Editing a nanobody against a Pseudomonas DUF1652 domain-containing protein

Target, the DUF1652 protein: MFLSALELRNIVESSFLPKRCQCTLSPDLSMTVKVYSDNETDHLDLCVTGIDAHRLNGCREINHLIAELRTDLEHKTHSQLLSPKSKAH

Starting nanobody: QVQLQESGGGLVQAGGSLRLSCAASGIDVRRYSAAWYRQTPGKQRERIAIIFTNGDADYVDSVKGRFTISRDDAKNTMYLQMNSLIPEDTAVYYCNLSRYGAPNGDGFWGRGTQVTVSS

In silico complex, binder last:
């Protein structure tokens, strides 16, 4: 029923193997997911910030997130979700 | 520019059916969660159906079994098939595209289409 922050991060990060994935979760449950290129550089294939993790409480919700991330990765799209105070740029 | 345009609303007798369409331009609907909301006067807008990028669909209990959300990727259009309509279904219906559970109103909205179900 409960997922710890560590469990959630591990599930998300392992979903992109063999690609390196870094998932960070802030105390306000804002999640950032970075998926890196296959080479030695720190170039990103995907970077999504501002994901609301409040509802990531089970496998179904996490699978919906992973599917969205995989769709964006296939198009190599970088996305930033607006925080309550942020603006475009 | 992104535009969502709803169509298919109107007046229908109880027990009847309608199909709402939401045609998108300027974006690819396959990359979004697609949803239908409805709003009656004096109440907050309520999400009644959603289809996720992996194809899963969810419905509120009041429409489950009667309404079906779907998407035609080739036409960049999403649909709401509404069967067995009852007067309580009378509302303005809005389509919405969002990503990553954008609960703060992020995403794209249509202008709405009126559905009126007469008894």
């Amino acid at each position: 029923m409960f997922l710890s922050a560590l469990e959630l991060r591990n599930i998300v990060e392992s979903s992109f193997l063999p690609k390196r994935c870094q998932c960070t979760l802030s105390p306000d449950l804002s999640m950032t997911v970075k998926v890196y290129s296959d080479n030695e550089t720190d170039h990103l294939d995907l970077c999504v910030t501002g994901i609301d993790a409040h509802r990531l409480n089970g496998c179904r919700e996490i699978n919906h997130l992973i599917a969205e991330l995989r769709t964006d990765l296939e198009h190599k799209t970088h996305s930033q979700l607006l925080s309550p105070k942020s603006k475009a740029h | 520019q992104v535009q969502l345009q709803e169509s298919g609303g109107g007046l229908v007798q109880a027990g009847g059916s309608l199909r709402l369409s939401c045609a998108a331009s300027g974006i690819d609907v396959r990359r979004y969660s697609a949803a239908w909301y409805r709003q009656t006067p004096g109440k907050q807008r309520e999400r009644i159906a959603i289809i996720f990028t992996n194809g899963d669909a969810d419905y509120v209990d009041s429409v489950k079994g009667r309404f079906t959300i779907s998407r035609d990727d080739a036409k960049n259009t999403m649909y709401l098939q509404m069967n067995s309509l009852i007067p309580e279904d009378t509302a303005v219906y809005y389509c919405n595209l969002s990503r990553y559970g954008a609960p703060n109103g992020d995403g794209f909205w249509g202008r709405g289409t009126q559905v009126t179900v007469s008894s």

Every structure and binding effect described here is a computational prediction, not a measurement.

Would you expect F52I/T53L/N54L to help this binder engage the target? In its CDR2 loop, F52 rests on target H64, T53 rests on E68, and N54 grazes N63, H64 and A67.

Result: No, it should greatly hinder engagement, so the starting design remains the current lead. The candidate has no reliable modelled placement, and no single edit can be blamed.

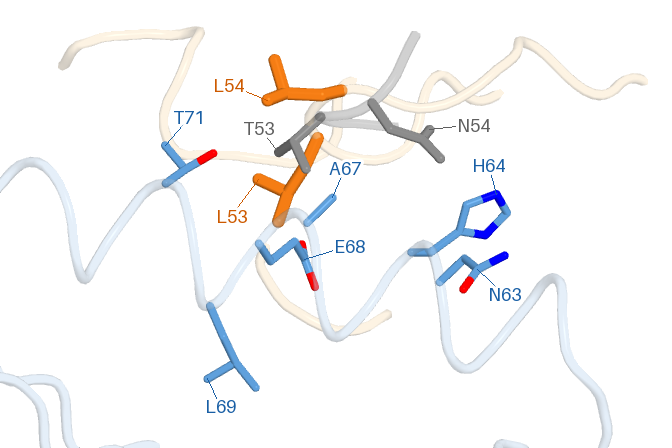
T53L/N54L laid onto the earlier pose near target H64, A67 and E68, with old side chains gray, new ones orange and target residues blue. Dashes in these pictures mark polar contacts in a single prediction; the text follows the consensus of the predictions, so the two can differ.

Does F52L/T53A/G101N push affinity up or down? It changes the same CDR2 partners of target H64 and E68, plus G101 in CDR3, which brushes E68.

Result: Down, by prediction. The binding pose is uncertain, and the three effects cannot be separated.

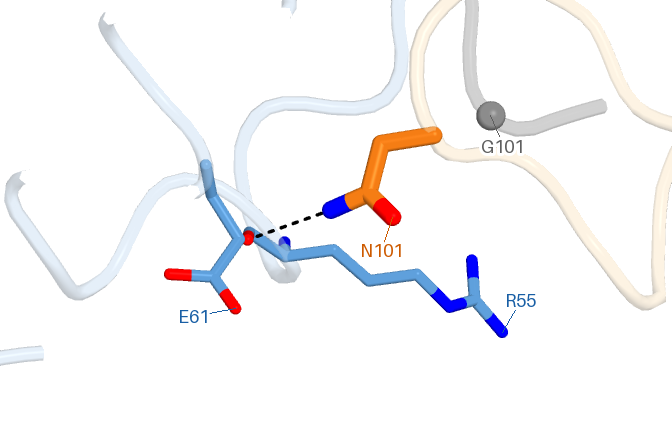
G101N with target R55 and E61.

Could you say whether Y100N is favourable for binding? In CDR3, Y100 lies against target V48, I51, L65, E68, L69 and L81, and hydrogen-bonds with E68 and D72.

Result: No, it is predicted to be unfavourable. No dependable pose emerges, but a small polar amide probably suits this largely hydrophobic patch poorly.

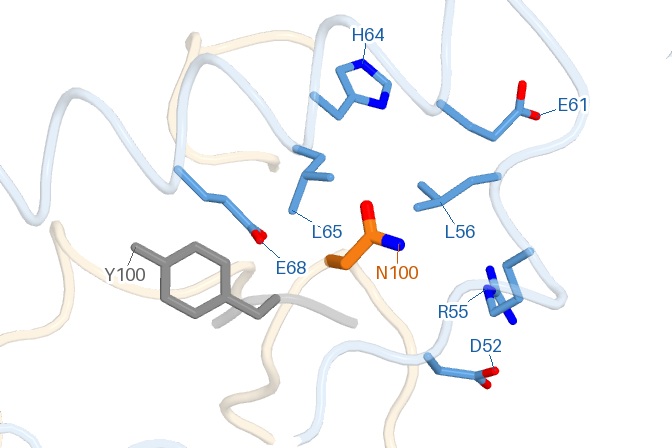
Y100N with target L56, H64, L65 and E68.

How should Y100K, which replaces the same tyrosine on that patch, rank against the current lead?

Result: Below it in predicted binding. Its contacts are unresolved, though lysine's charged tip may be costly to bury among nonpolar side chains.

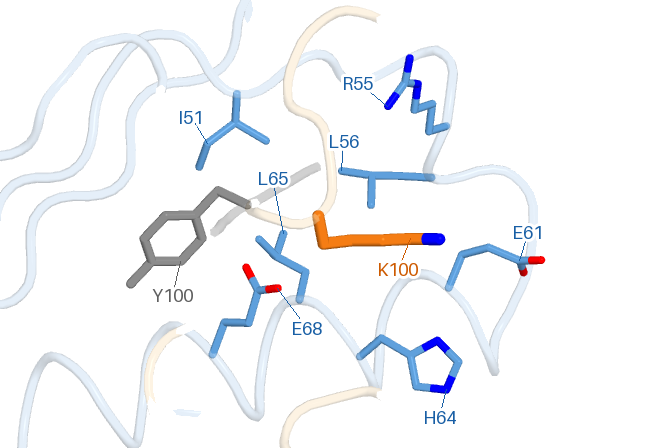
Y100K with target I51, L56, L65 and E68.

Would you expect A34L/F52Y/G101P to help engagement? A34 in CDR1 has no steady target contact, while F52 meets target H64 and G101 skims E68.

Result: No, it should hinder engagement. Proline might restrict CDR3, or leucine crowd the nanobody's fold, but without a trustworthy pose both are guesses.

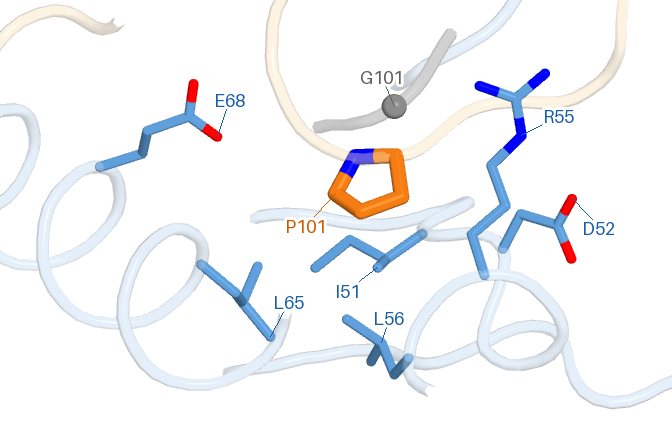
G101P with target D52, R55 and E68.

In your opinion, does R31K raise or lower affinity? R31 in CDR1 leans on target T71 and H75, forms a salt bridge with D72 and hydrogen-bonds to T77.

Result: It lowers computed affinity and leaves the pose unclear. Positive charge alone seems insufficient here, and arginine's broad, flat end may matter.

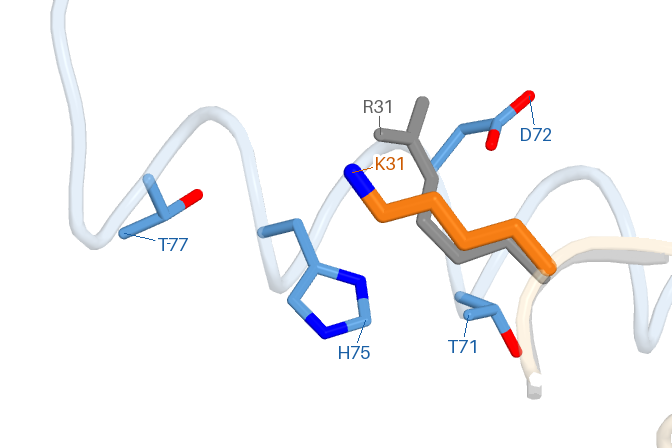
R31K with target T71, D72, H75 and T77.

Is Y100S a favourable change? It removes the CDR3 ring that contacts target V48, I51, L65 and L69.

Result: No, it is predicted to be strongly unfavourable. The candidate cannot be placed with confidence, but serine presumably offers too little nonpolar surface.

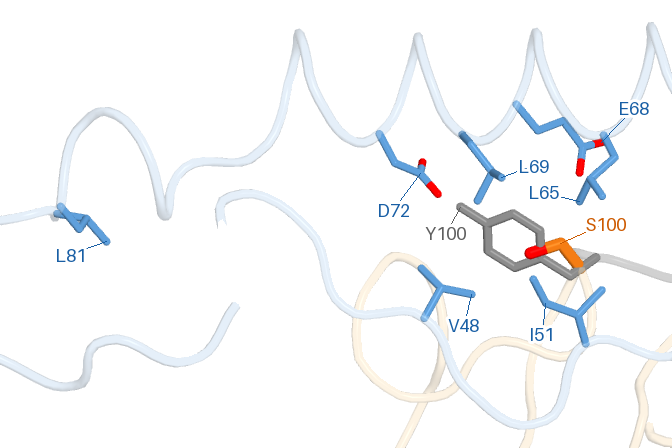
Y100S with target V48, I51, L65 and L69.

Where should F52N/R99Q/P103N rank against the current lead? Binder F52 touches target H64. In CDR3, R99 forms a salt bridge with target D72 and a hydrogen bond to S79, while P103 has no lasting partner.

Result: Far below it in predicted binding, with no settled pose. Losing the ring, the salt bridge or proline's stiffness could each contribute.

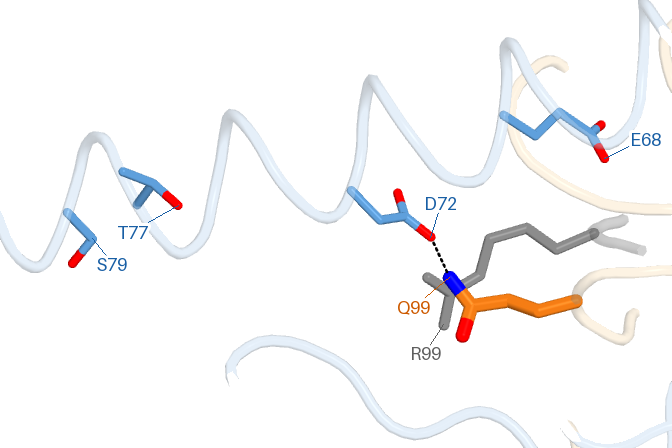
R99Q with target E68, D72 and S79.

Would you expect D58N to help the binder? D58 in CDR2 forms a salt bridge with target R60.

Result: No, it should severely hinder engagement. The new contacts are uncertain, but asparagine keeps roughly the same shape, so the missing negative charge is the likely cause.

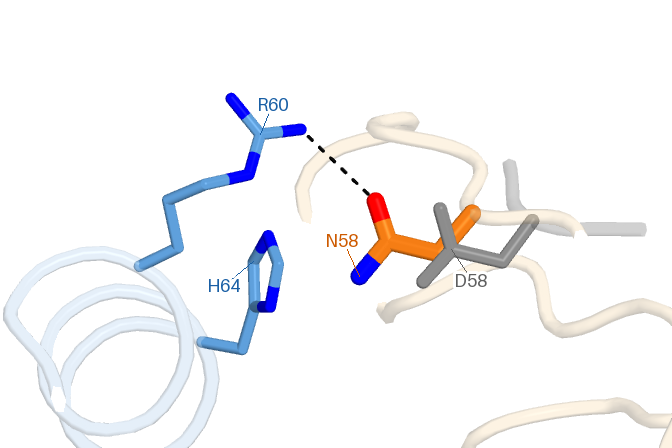
D58N with target R60 and H64.

Does P103K, at a CDR3 position without steady target contact, move affinity up or down?

Result: Up, by prediction, and this candidate becomes the current lead. K103 finds no steady partner either. However, binder R99 gains packing and a salt bridge with target E68, and Y100 reaches target L56. Binder R31 loses its packing on T71 and H75, and S33 its hydrogen bond to E68. The benefit may be indirect, with the loop settling differently without proline.

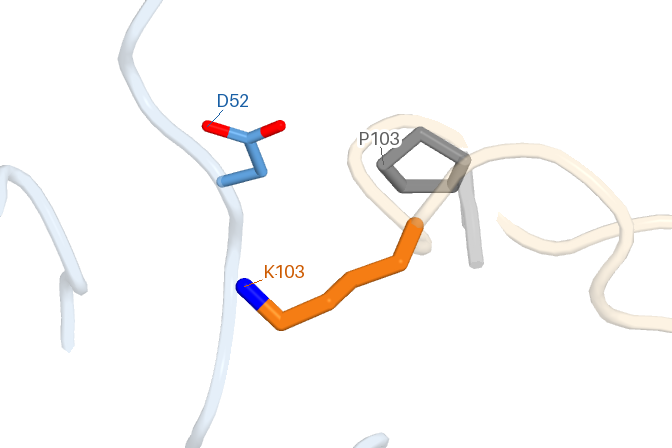
P103K with target D52.

Could you say whether R30D is favourable? R30 in CDR1 only grazes target T71 and H75.

Result: No, it is computed to be unfavourable. D30 brushes only T71, while binder R31 regains packing on H75. These small changes do not explain the loss.

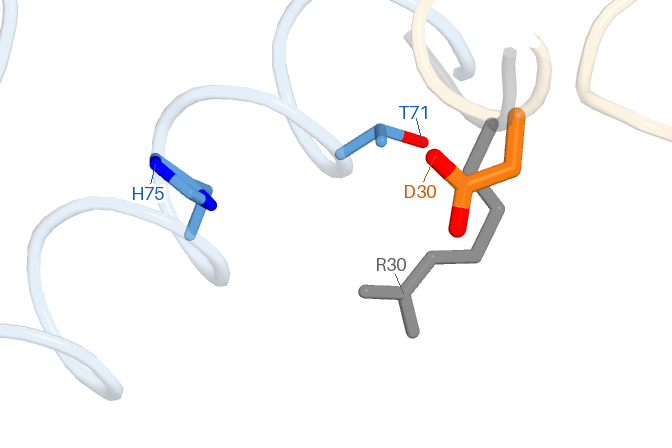
R30D with target T71 and H75.

How should Y100I rank against the current lead? Binder Y100 now sits against target L56, E61, H64 and L65, with a backbone hydrogen bond to E68.

Result: Above it in predicted binding, so the edit joins P103K. I100 keeps the backbone bond and nestles against target H64, L65 and E68. Compared with asparagine, lysine and serine, this suggests that nonpolar bulk matters and a ring is optional, although those candidates lacked P103K.

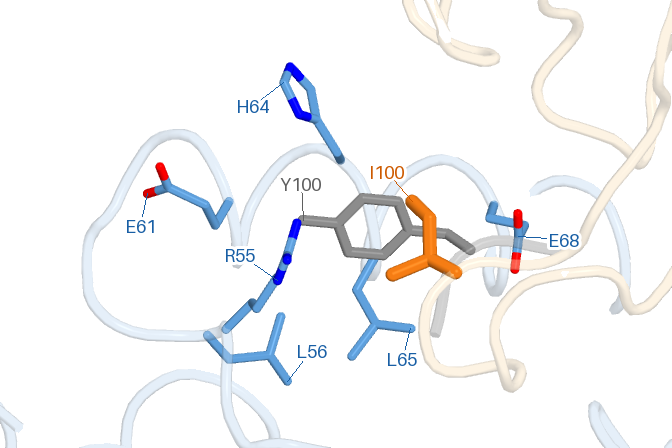
Y100I with target H64, L65 and E68.

Would you expect T53V/G101Y/A102L to help engagement? Binder T53 contacts target E68 and hydrogen-bonds to its backbone. In CDR3, G101 now shares a backbone hydrogen bond with target D52, and A102 has no regular partner.

Result: Yes, it should help, and all three edits are carried forward. V53 rests on target A67 and E68, and L102 on target I51. Y101 keeps the backbone bond, spreads across target R55, L56, E61, H64 and L65, and hydrogen-bonds to H64.

The pose also shifts. Binder I100 leaves H64 and L65, and its backbone bond moves from target E68 to R55. Binder D28 gains a hydrogen bond to H75, and K103 one to the backbone of the target's own D28. Broader hydrophobic coverage plausibly explains the gain, but no edit can take sole credit.

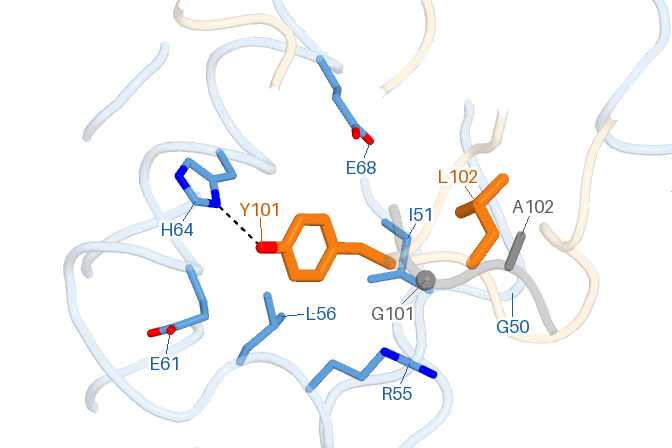
G101Y/A102L with target I51, R55, L56, E61 and H64.

Which way does V29S/F52Y/A57T push affinity? V29 in CDR1 has no stable target contact. In CDR2, F52 lies on target H64 and A57 skims R60.

Result: Neither direction, the prediction suggests, and the current lead stays. S29 remains unengaged, Y52 keeps the H64 contact, and T57 adds a backbone hydrogen bond to R60 without evident net benefit.

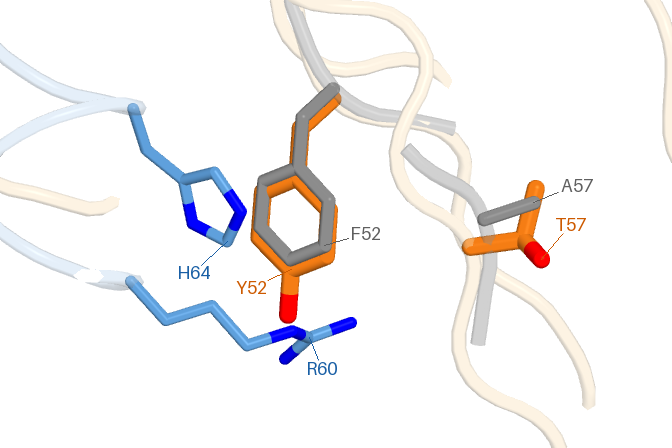
F52Y/A57T with target R60 and H64.

Is R30D favourable on the current lead, where binder R30 still lightly touches target T71 and H75?

Result: It is predicted to be neutral and is not kept. D30 now presses against both residues and hydrogen-bonds to H75. These contacts may offset the cost seen earlier, a reminder that an edit's effect depends on the surrounding design.

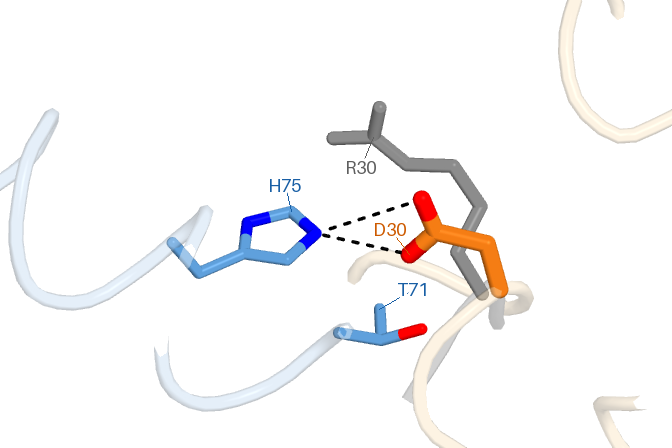
R30D with target T71 and H75.

How should F52Y alone rank, given that this CDR2 ring rests on target H64?

Result: Level with the current lead in predicted binding, so F52 stays. Tyrosine makes the same contact, and its hydroxyl appears to add little.

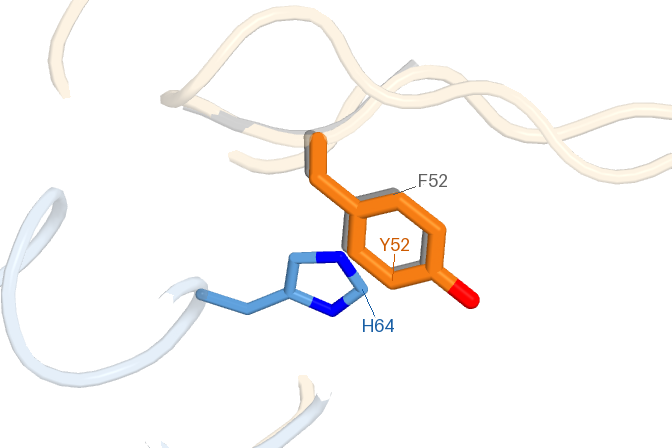
F52Y with target H64.

Would you expect R31Y to help engagement? In the current lead, binder R31 lies against target T71 and H75 and forms a salt bridge with D72.

Result: No, modelled engagement seems unaffected, and R31 stays. Y31 covers target T71, D72 and H75 and hydrogen-bonds to T77. Binder R30 gains packing on H75, while binder D28 loses its bond there. A flat ring may compensate for the salt bridge, consistent with charge alone falling short in R31K.

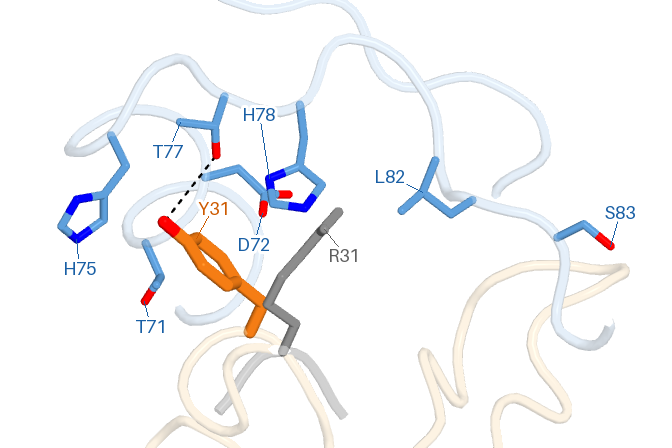
R31Y with target T71, D72, H75 and T77.

Does R30D/F52Y/A57T send affinity up or down? Binder R30 brushes target T71 and H75, F52 meets H64, and A57 grazes R60.

Result: Neither, by prediction, so the current lead stands. D30 hydrogen-bonds to target H75, the T57 backbone bonds to R60, and Y52 stays on H64. The added bonds may merely replace bonds to water.

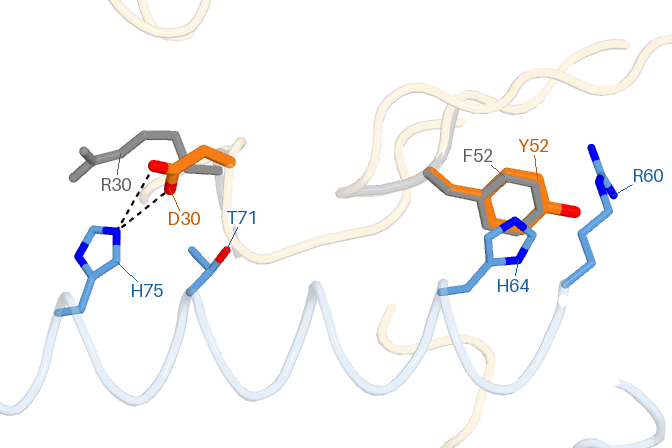
R30D/F52Y with target R60, H64, T71 and H75.

The best design overall carries T53V/Y100I/G101Y/A102L/P103K. Its interface is confidently modelled, and it is predicted to bind far better than the starting nanobody.

Final sequence: QVQLQESGGGLVQAGGSLRLSCAASGIDVRRYSAAWYRQTPGKQRERIAIIFVNGDADYVDSVKGRFTISRDDAKNTMYLQMNSLIPEDTAVYYCNLSRIYLKNGDGFWGRGTQVTVSS

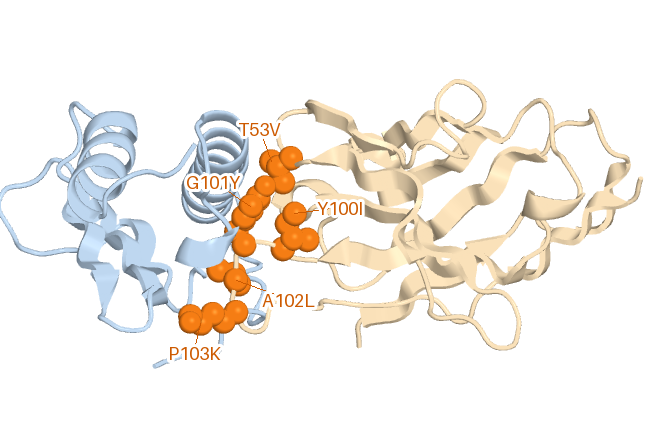
The whole final complex, with the target pale blue, the binder pale orange and side chains that differ from the start as orange spheres.

What does this target want from a binder? The predictions favour hydrophobic packing flanked by matched charges. In CDR3, they favour nonpolar bulk at position 100, tyrosine at 101 against target L56, H64 and L65, and leucine at 102 against target I51. The latter two are supported only as a group with V53, which lies on target A67 and E68. Lysine is preferred over proline at binder position 103.

For the charges, the favoured design sets acidic D56 and D58 against target R60, with direct evidence for D58, and R99 against target E68 and D72. Either phenylalanine or tyrosine at binder position 52 suits target H64, and either arginine or tyrosine at 31 suits target T71 and H75.

The predictions argue against neutralising binder D58, placing small polar residues or lysine at 100, or using lysine at 31. Removing the ring at 52 also looks risky, though it is tried only alongside other edits. Extra hydrogen bonds from binder positions 30 and 57 bring no predicted gain.